Student: The target is Toluene-4-monooxygenase system protein D.

Target sequence: MKNPVGPILRMGDEVEQVIAAIEDDNPDKEIEVVDRGAYVRVQGEDRVVLTEETLRRYLGSEFEIRSLETMMSSFAGRAITTSGAIVWERISARKAAAAGKGVRA

Starting minibinder sequence: SLLLNLALNGIPGPNLRGILIKENSVTLQFFVKKDPDQPEPDLKVTFRKEGDGYRMVSVEVKPGALEKLEKLFSEHSPEWKQAFEEVKAFLNQ

Predicted complex (target, then binder):
């Protein structure tokens, strides 16, 4: 997998629901799940998104995105959080912006 | 901060695996190994937004990892070597 991004989650009761939510939010993307017993590595290529709306469908209407951060021991990529989502994307965004030829220049 | 500027501008770094961007903070996660098989980073550096800039507020380094990380940063580039001096300075406060 090139440019793997995504969370590393401590094993716990909610991990399978978080994985399902990630798969639902990235339906056209292969999500690789590596179970190491005490932790699970969840990754996709280039960009992985996880929304609070989808998390709440699996984990209950009062689930907060910040609770995901306490489950997440580490991650790969640039993780950007808002009130409604977390996005992991590849770090080379500067190169991508420079390659965005002509549209802004 | 040179360390933060290199990371945020996407300058290739020595196993800089993760950048967490929140409203008022940025956290950088580094590993000694290029393809780590472990849940926690070997080095975690947190910056907090203060006014127009950011201030380093936390450095967490695994026991025994500091010397290995210094070598990785030094061998990577002069800029990353200089950036690691910021980490060392924080730890010596």
């Amino acid at each position: 997998m090139k440019n793997p991004v995504g969370p590393i989650l401590r094993m716990g009761d909610e991990v399978e629901q978080v994985i399902a939510a990630i798969e639902d939010d990235n339906p056209d993307k292969e999500i690789e799940v590596v179970d190491r017993g005490a932790y699970v590595r969840v990754q996709g290529e280039d960009r992985v998104v996880l929304t609070e709306e989808t998390l709440r469908r699996y984990l209950g209407s009062e689930f907060e995105i910040r609770s995901l951060e306490t489950m997440m021991s580490s991650f790969a990529g640039r993780a950007i959080t808002t009130s409604g989502a977390i996005v992991w994307e590849r770090i080379s965004a500067r190169k991508a912006a420079a390659a965005g030829k002509g549209v802004r220049a | 901060s040179l360390l933060l500027n290199l990371a945020l501008n996407g300058i290739p770094g020595p196993n800089l695996r993760g950048i967490l961007i929140k409203e008022n903070s940025v956290t950088l996660q580094f590993f000694v190994k290029k393809d780590p098989d472990q849940p926690e980073p070997d080095l975690k550096v947190t910056f907090r937004k203060e006014g127009d800039g950011y201030r380093m507020v936390s450095v967490e380094v695994k026991p025994g990892a500091l010397e290995k990380l210094e070598k990785l940063f030094s061998e990577h580039s002069p800029e990353w070597k200089q950036a690691f001096e910021e980490v060392k300075a924080f730890l010596n406060q």

Tutor: All structures and binding effects here are computed predictions, not experimental measurements.

Student: What happens to binding when the binder carries G18T+I21R?

Tutor: Binding probably deteriorates sharply, so the starting design remains the incumbent, the best so far. In its first strand, G18 grazes target F75, G77 and I91, while I21 rests against target R78 and forms backbone hydrogen bonds with A79 and T81. The variant cannot be placed reliably. Threonine may crowd the interface, or arginine may repel R78, but their effects cannot be separated.

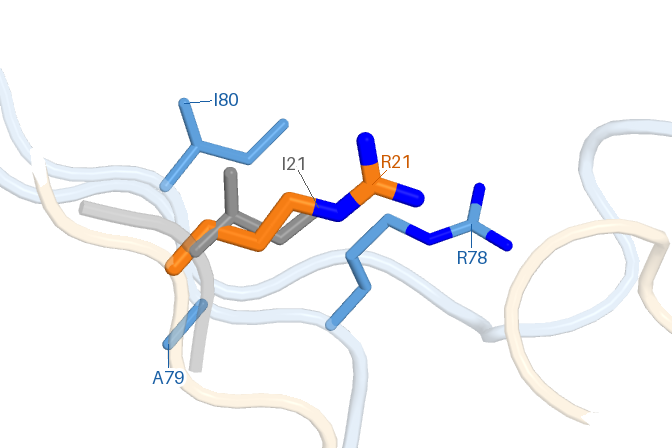
I21R overlaid on the earlier pose near target R78, A79 and I80, with the old side chain gray, the new one orange and target residues blue. These views use one predicted model apiece and draw its polar contacts as dashes; some don't hold up in repeat predictions, and the text doesn't count them.

Student: What is the expected affinity change for G18F?

Tutor: A large predicted decrease. Glycine's light contacts with target F75, G77 and I91 give way to an uncertain binding arrangement. With only this position changed, I infer that the strand lies too close to the target to accommodate a phenyl ring.

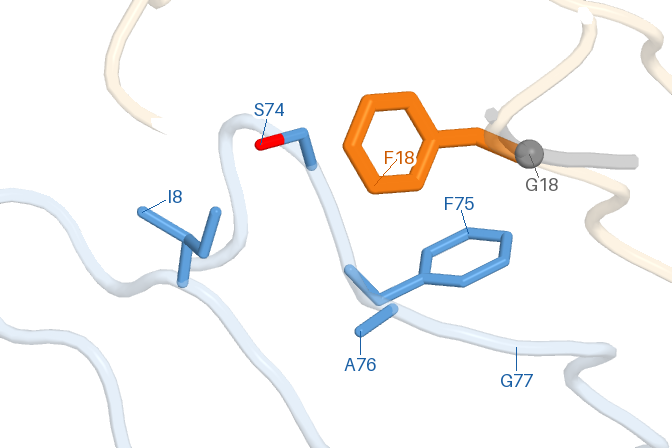
G18F with target I8, S74, F75, A76 and G77.

Student: Evaluate Q29Y: better binder, worse binder, or equivalent?

Tutor: A better binder in the prediction, and the new incumbent. On the binder's second strand, Q29 lies against target S74 and F75 and hydrogen-bonds to the F75 backbone. Tyrosine gives up that bond but keeps the packing. Its broad, rigid ring may cover this patch better than a flexible amide side chain does.

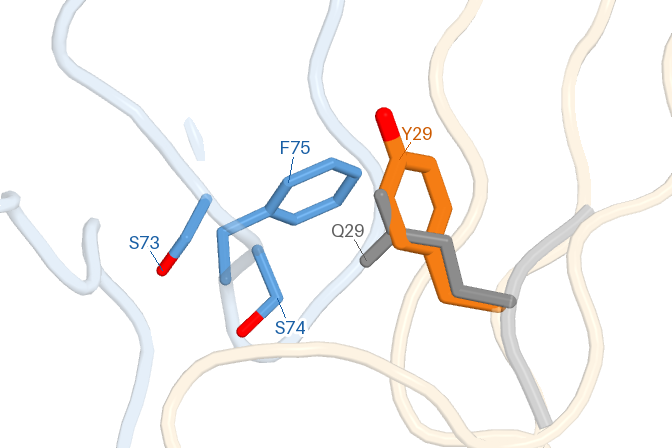
Q29Y beside target S73, S74 and F75.

Student: Can I add L4D+R17K without worrying about losing binding?

Tutor: No, predicted binding drops steeply. In the binder's first helix, L4 leans on target A105, whereas aspartate finds no lasting partner. In the first strand, lysine preserves R17's backbone hydrogen bond with target G77 but loses its packing against A76. Binder P39 also trades a hydrogen bond to target S73 for packing. Lost nonpolar contact could explain the drop, through either replacement.

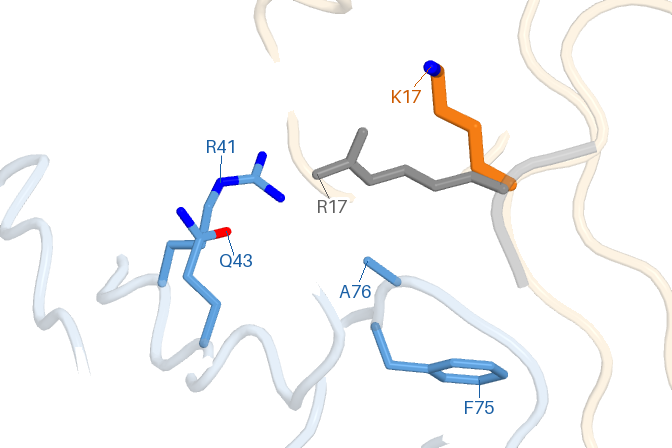
R17K near target R41, Q43, F75 and A76.

Student: How does binding respond to G18S+Y29R?

Tutor: It is predicted to deteriorate severely, with no dependable model of the complex. Serine adds a side chain where glycine skims target F75 and G77, and arginine replaces the ring covering target S74 and F75 with a flexible, charged group. Either could be responsible.

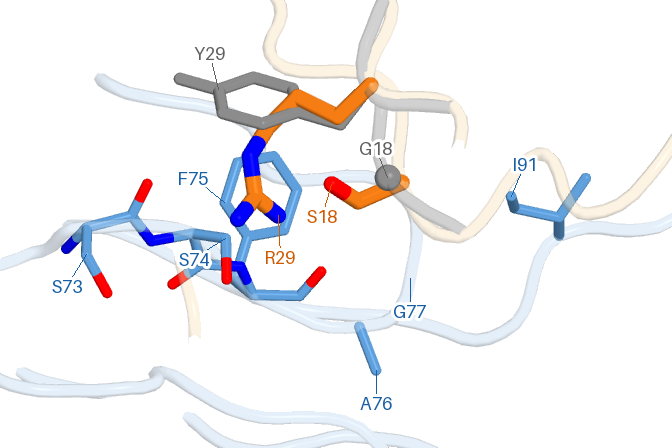
G18S+Y29R overlaid on the earlier pose, with target S73 through G77 and I91.

Student: What affinity change should I expect from K81A?

Tutor: None to speak of is predicted, and the incumbent stays. This position in the binder's third helix has no persistent target contact as lysine or alanine, so removing the charge appears to cost the interface little.

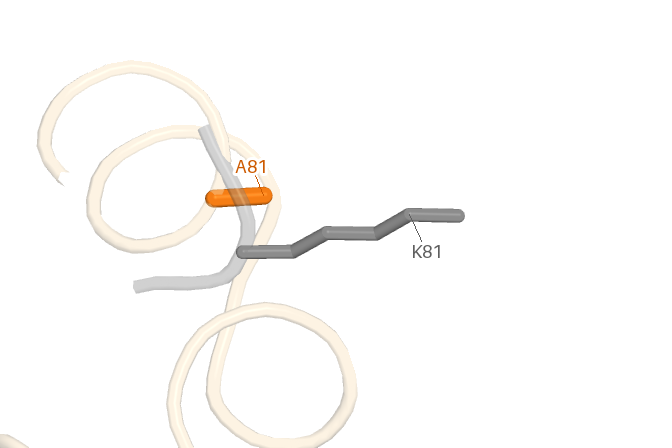
K81A on the binder, with no target residue near enough to draw.

Student: Is the S1Q design better, worse, or equivalent?

Tutor: Equivalent in predicted binding, so it is not carried forward. At the binder's amino terminus, serine touches target A105 and shares a backbone hydrogen bond with it. Glutamine holds on to neither interaction. Chain ends are often mobile, which may be why these contacts seem dispensable.

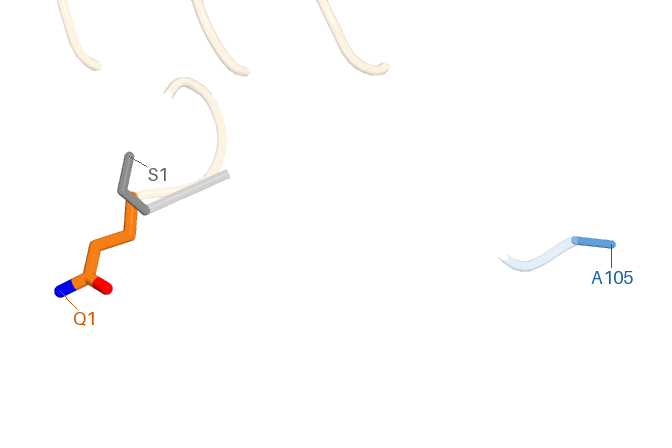
S1Q with target A105.

Student: Can I order G18A+G53S and expect to keep binding?

Tutor: No, binding is expected to fall a long way. Binder G18 brushes target F75 and G77, and G53, in the fourth strand, brushes target R104. The variant's placement is unreliable. Even a methyl group may be too much at position 18, although serine at 53 could also disturb the binder's fold.

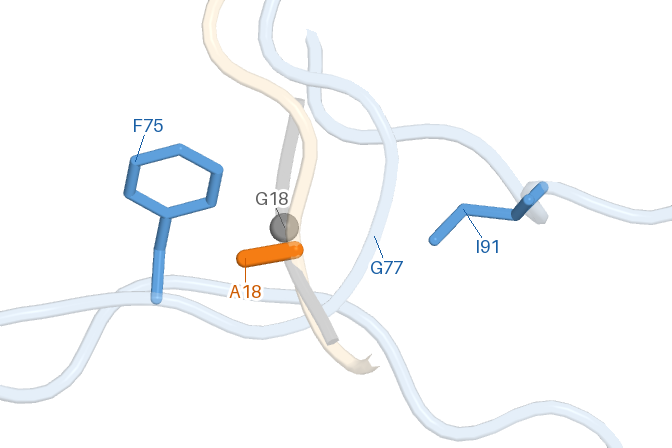
G18A near target F75, G77 and I91.

Student: What happens to binding with G10F+L20P?

Tutor: It probably deteriorates greatly, and the prediction settles on no clear complex. Binder G10 sits in a loop, just within reach of target R78, I91, S92 and A93, where a ring might not fit. Binder L20 nestles against target F75 and A79. Proline there shortens the side chain, removes the backbone NH and may distort the first strand. Neither explanation is isolated.

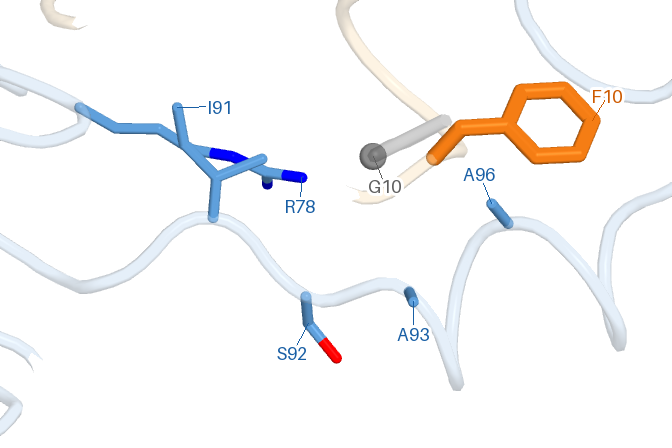
G10F among target R78, I91, S92, A93 and A96.

Student: What is the expected affinity change for F31R?

Tutor: A large computed decrease. F31, in a binder loop, makes only glancing contact with target S74, yet the arginine variant has no convincing bound position. So faint a contact does not explain the result. Perhaps the ring supports the binder's own structure, or a positive charge is unwelcome there.

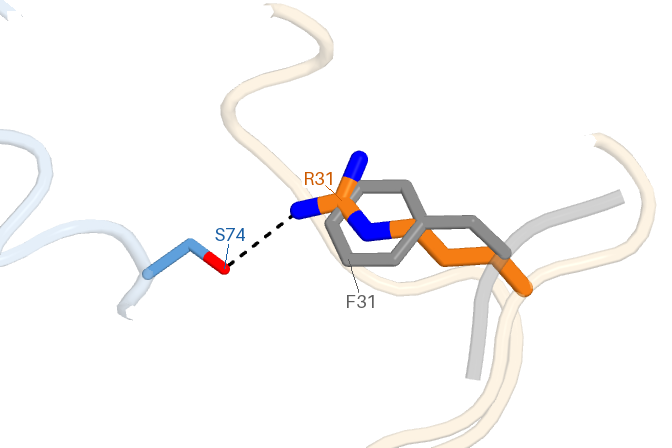
F31R beside target S74.

Student: How does G18M rate: better, worse, or equivalent?

Tutor: A far worse binder, by prediction. Where glycine lightly meets target F75 and G77, methionine leaves the docking uncertain. It is unbranched and more flexible than phenylalanine, yet fares badly too, suggesting a lack of room whatever the side chain's shape.

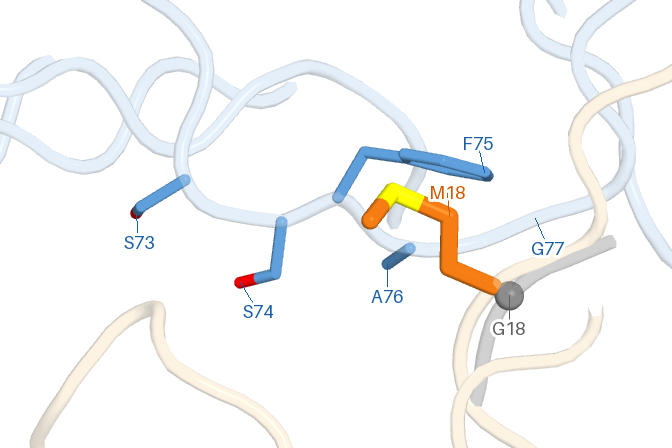
G18M overlaid on the earlier pose, with target S73 through G77.

Student: Can I order K22T without risking binding?

Tutor: Going by the prediction, yes: binding should improve, and this becomes the incumbent, keeping Y29. K22, in the binder's first strand, forms a salt bridge with target E69, while threonine merely grazes target T81. However, binder I21 gains a backbone hydrogen bond to T81, and binder P36 and D37 settle against target R41 and R36, respectively. Binder R17 also no longer sits near the like charge of R41. Threonine favors strands, so a better-seated backbone may outweigh the lost salt bridge.

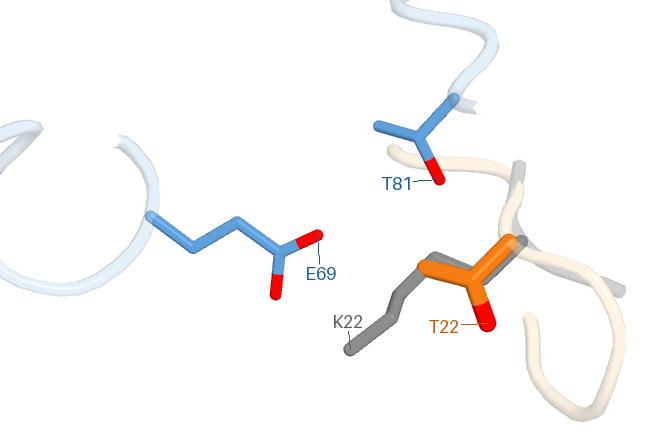
K22T with target E69 and T81.

Student: What happens when the binder carries N9D+P39A?

Tutor: Predicted binding improves, and both replacements join the incumbent. In the binder's first helix, N9 shares a backbone hydrogen bond with target R94; aspartate has only light contact with target S92, A93, R94 and R104. At binder loop position 39, alanine retains proline's packing against target Y39 and backbone hydrogen bonds to S73 and S74. Elsewhere, binder N5 gains a hydrogen bond to the backbone of target A105, and binder Y54 comes to rest against that residue. These gains may help, but neither replacement can take sole credit.

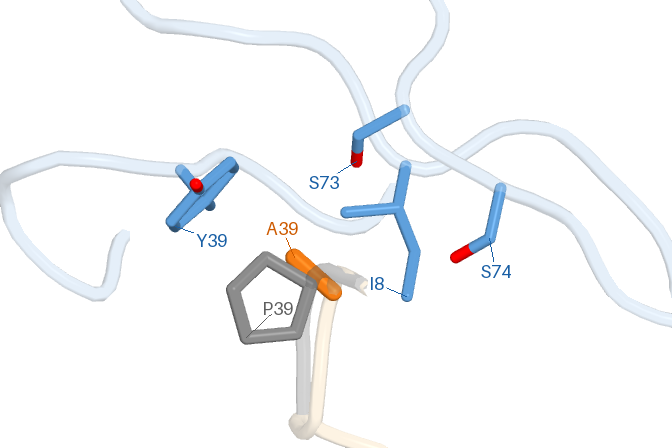
P39A near target I8, Y39, S73 and S74.

Student: Which way is affinity expected to move with N5A+I11D?

Tutor: Down, by a wide margin in the prediction. Alanine cannot make N5's side-chain hydrogen bond to target A105, and binder Y54 loses its packing there too. Binder loop position 11 has no stable target contact before or after, though exchanging a hydrophobic residue for a charged one could unsettle the fold. The lost bond may therefore be only part of the cause.

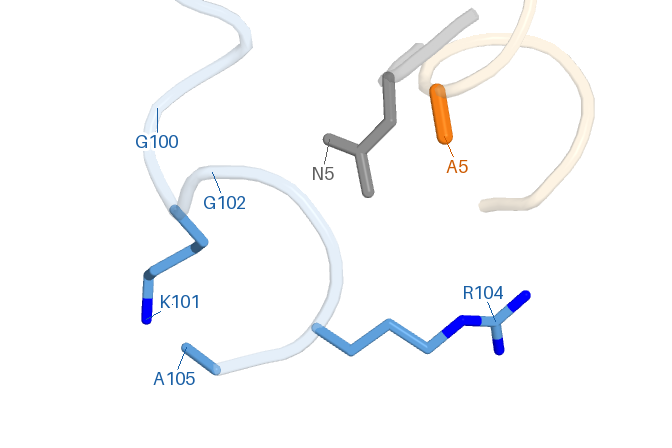
N5A with target G100, K101, G102, R104 and A105.

Student: Evaluate I19Q+F31M: better, worse, or equivalent?

Tutor: Much worse in modelled binding. I19, in the binder's first strand, pairs through its backbone with target G77 and A79 and lies against R78 and I91. Glutamine keeps all this and adds a hydrogen bond to R78, while methionine at 31 skims target S74 as phenylalanine does. Binder D9 gains packing with target R94, and binder R17 loses it with target A76. These contacts hardly explain so large a drop. Partly burying a polar amide may be costly, but F31M could contribute too.

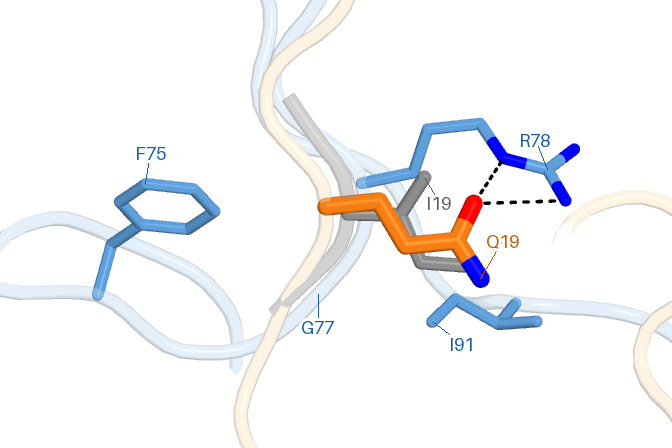
I19Q among target F75, G77, R78 and I91.

Student: Can I use D9M+I19R without losing binding?

Tutor: No, a heavy loss is predicted, and the binder's position becomes uncertain. Methionine removes a negative charge near target R94 and R104. Arginine puts a positive charge where isoleucine meets target R78 and I91. Both plausibly suit this arginine-rich surface poorly, though their shares are unknown.

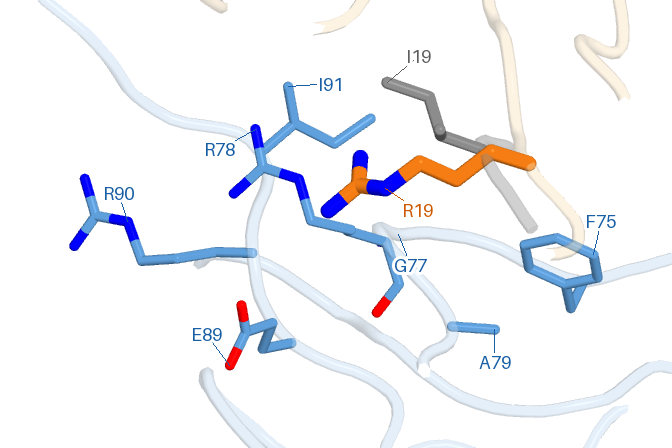
I19R overlaid on the earlier pose, with target residues including G77, R78, A79 and I91.

Student: What is the expected affinity change for I19D?

Tutor: A large decrease is predicted. Aspartate keeps the backbone pairing with target G77 and A79, still touches R78 and even forms a salt bridge with it, but loses I91. Binder A7 gains a backbone hydrogen bond to R78, while binder L4 and N5 let go of target A105, and binder P36 leaves target R41. Together with the glutamine and arginine designs, this suggests that position 19 needs hydrophobic bulk more than a polar partner for R78.

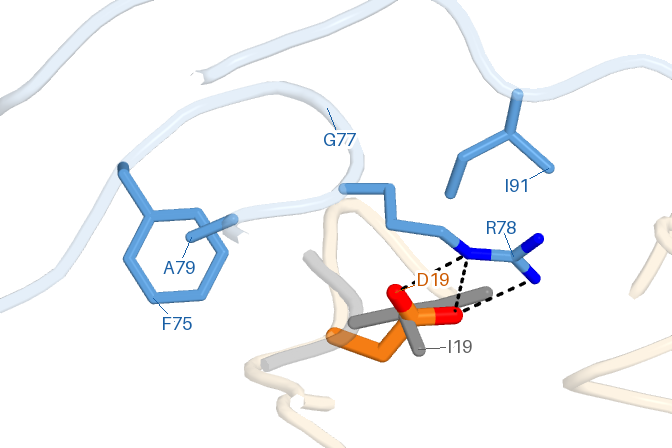
I19D with target F75, G77, R78, A79 and I91.

Student: Does D37P make a better binder, a worse one, or an equivalent?

Tutor: A far worse one, as computed. D37, in a binder loop, lies against target R36 and forms salt bridges with R36 and R41. With proline, no trustworthy complex emerges. Losing the charge pairing is a likely cause, and proline may also bend the loop unfavorably.

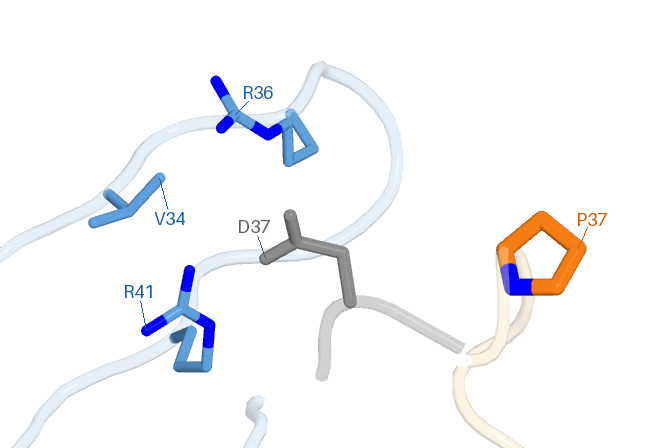
D37P overlaid on the earlier pose, near target V34, R36 and R41.

Student: Which design comes out best overall?

Tutor: The incumbent carrying N9D+K22T+Q29Y+P39A. It is predicted to bind far better than the start, with a confidently modelled interface.

Final sequence: SLLLNLALDGIPGPNLRGILITENSVTLYFFVKKDPDQAEPDLKVTFRKEGDGYRMVSVEVKPGALEKLEKLFSEHSPEWKQAFEEVKAFLNQ

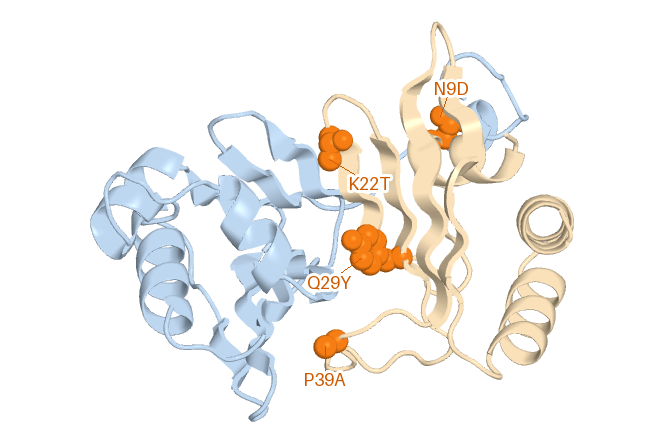
The final complex, with the target pale blue, the binder pale orange and side chains that differ from the start as orange spheres.

Student: What does this target want from a binder?

Tutor: The predictions favor a strand whose backbone, at binder R17, I19 and I21, pairs with target G77, A79 and T81. Along it they favor glycine at 18, a hydrophobic side chain at 19 and threonine over lysine at 22, with L20 and I21 supplying further nonpolar contact.

Around that strand, they favor tyrosine at binder 29 against target S74 and F75, and an acidic residue at binder 37 facing target R36 and R41. The best design also pairs binder E40 with target R10, sets binder A39 against target Y39, and gathers binder L4, N5 and Y54 around target A105.

They argue against added bulk at binder 18, polar or charged groups at 19, arginine at 31 and proline at 37. Fit appears to matter more than any added polar bond: predicted binding can improve when a salt bridge is lost, and fall sharply when one is gained.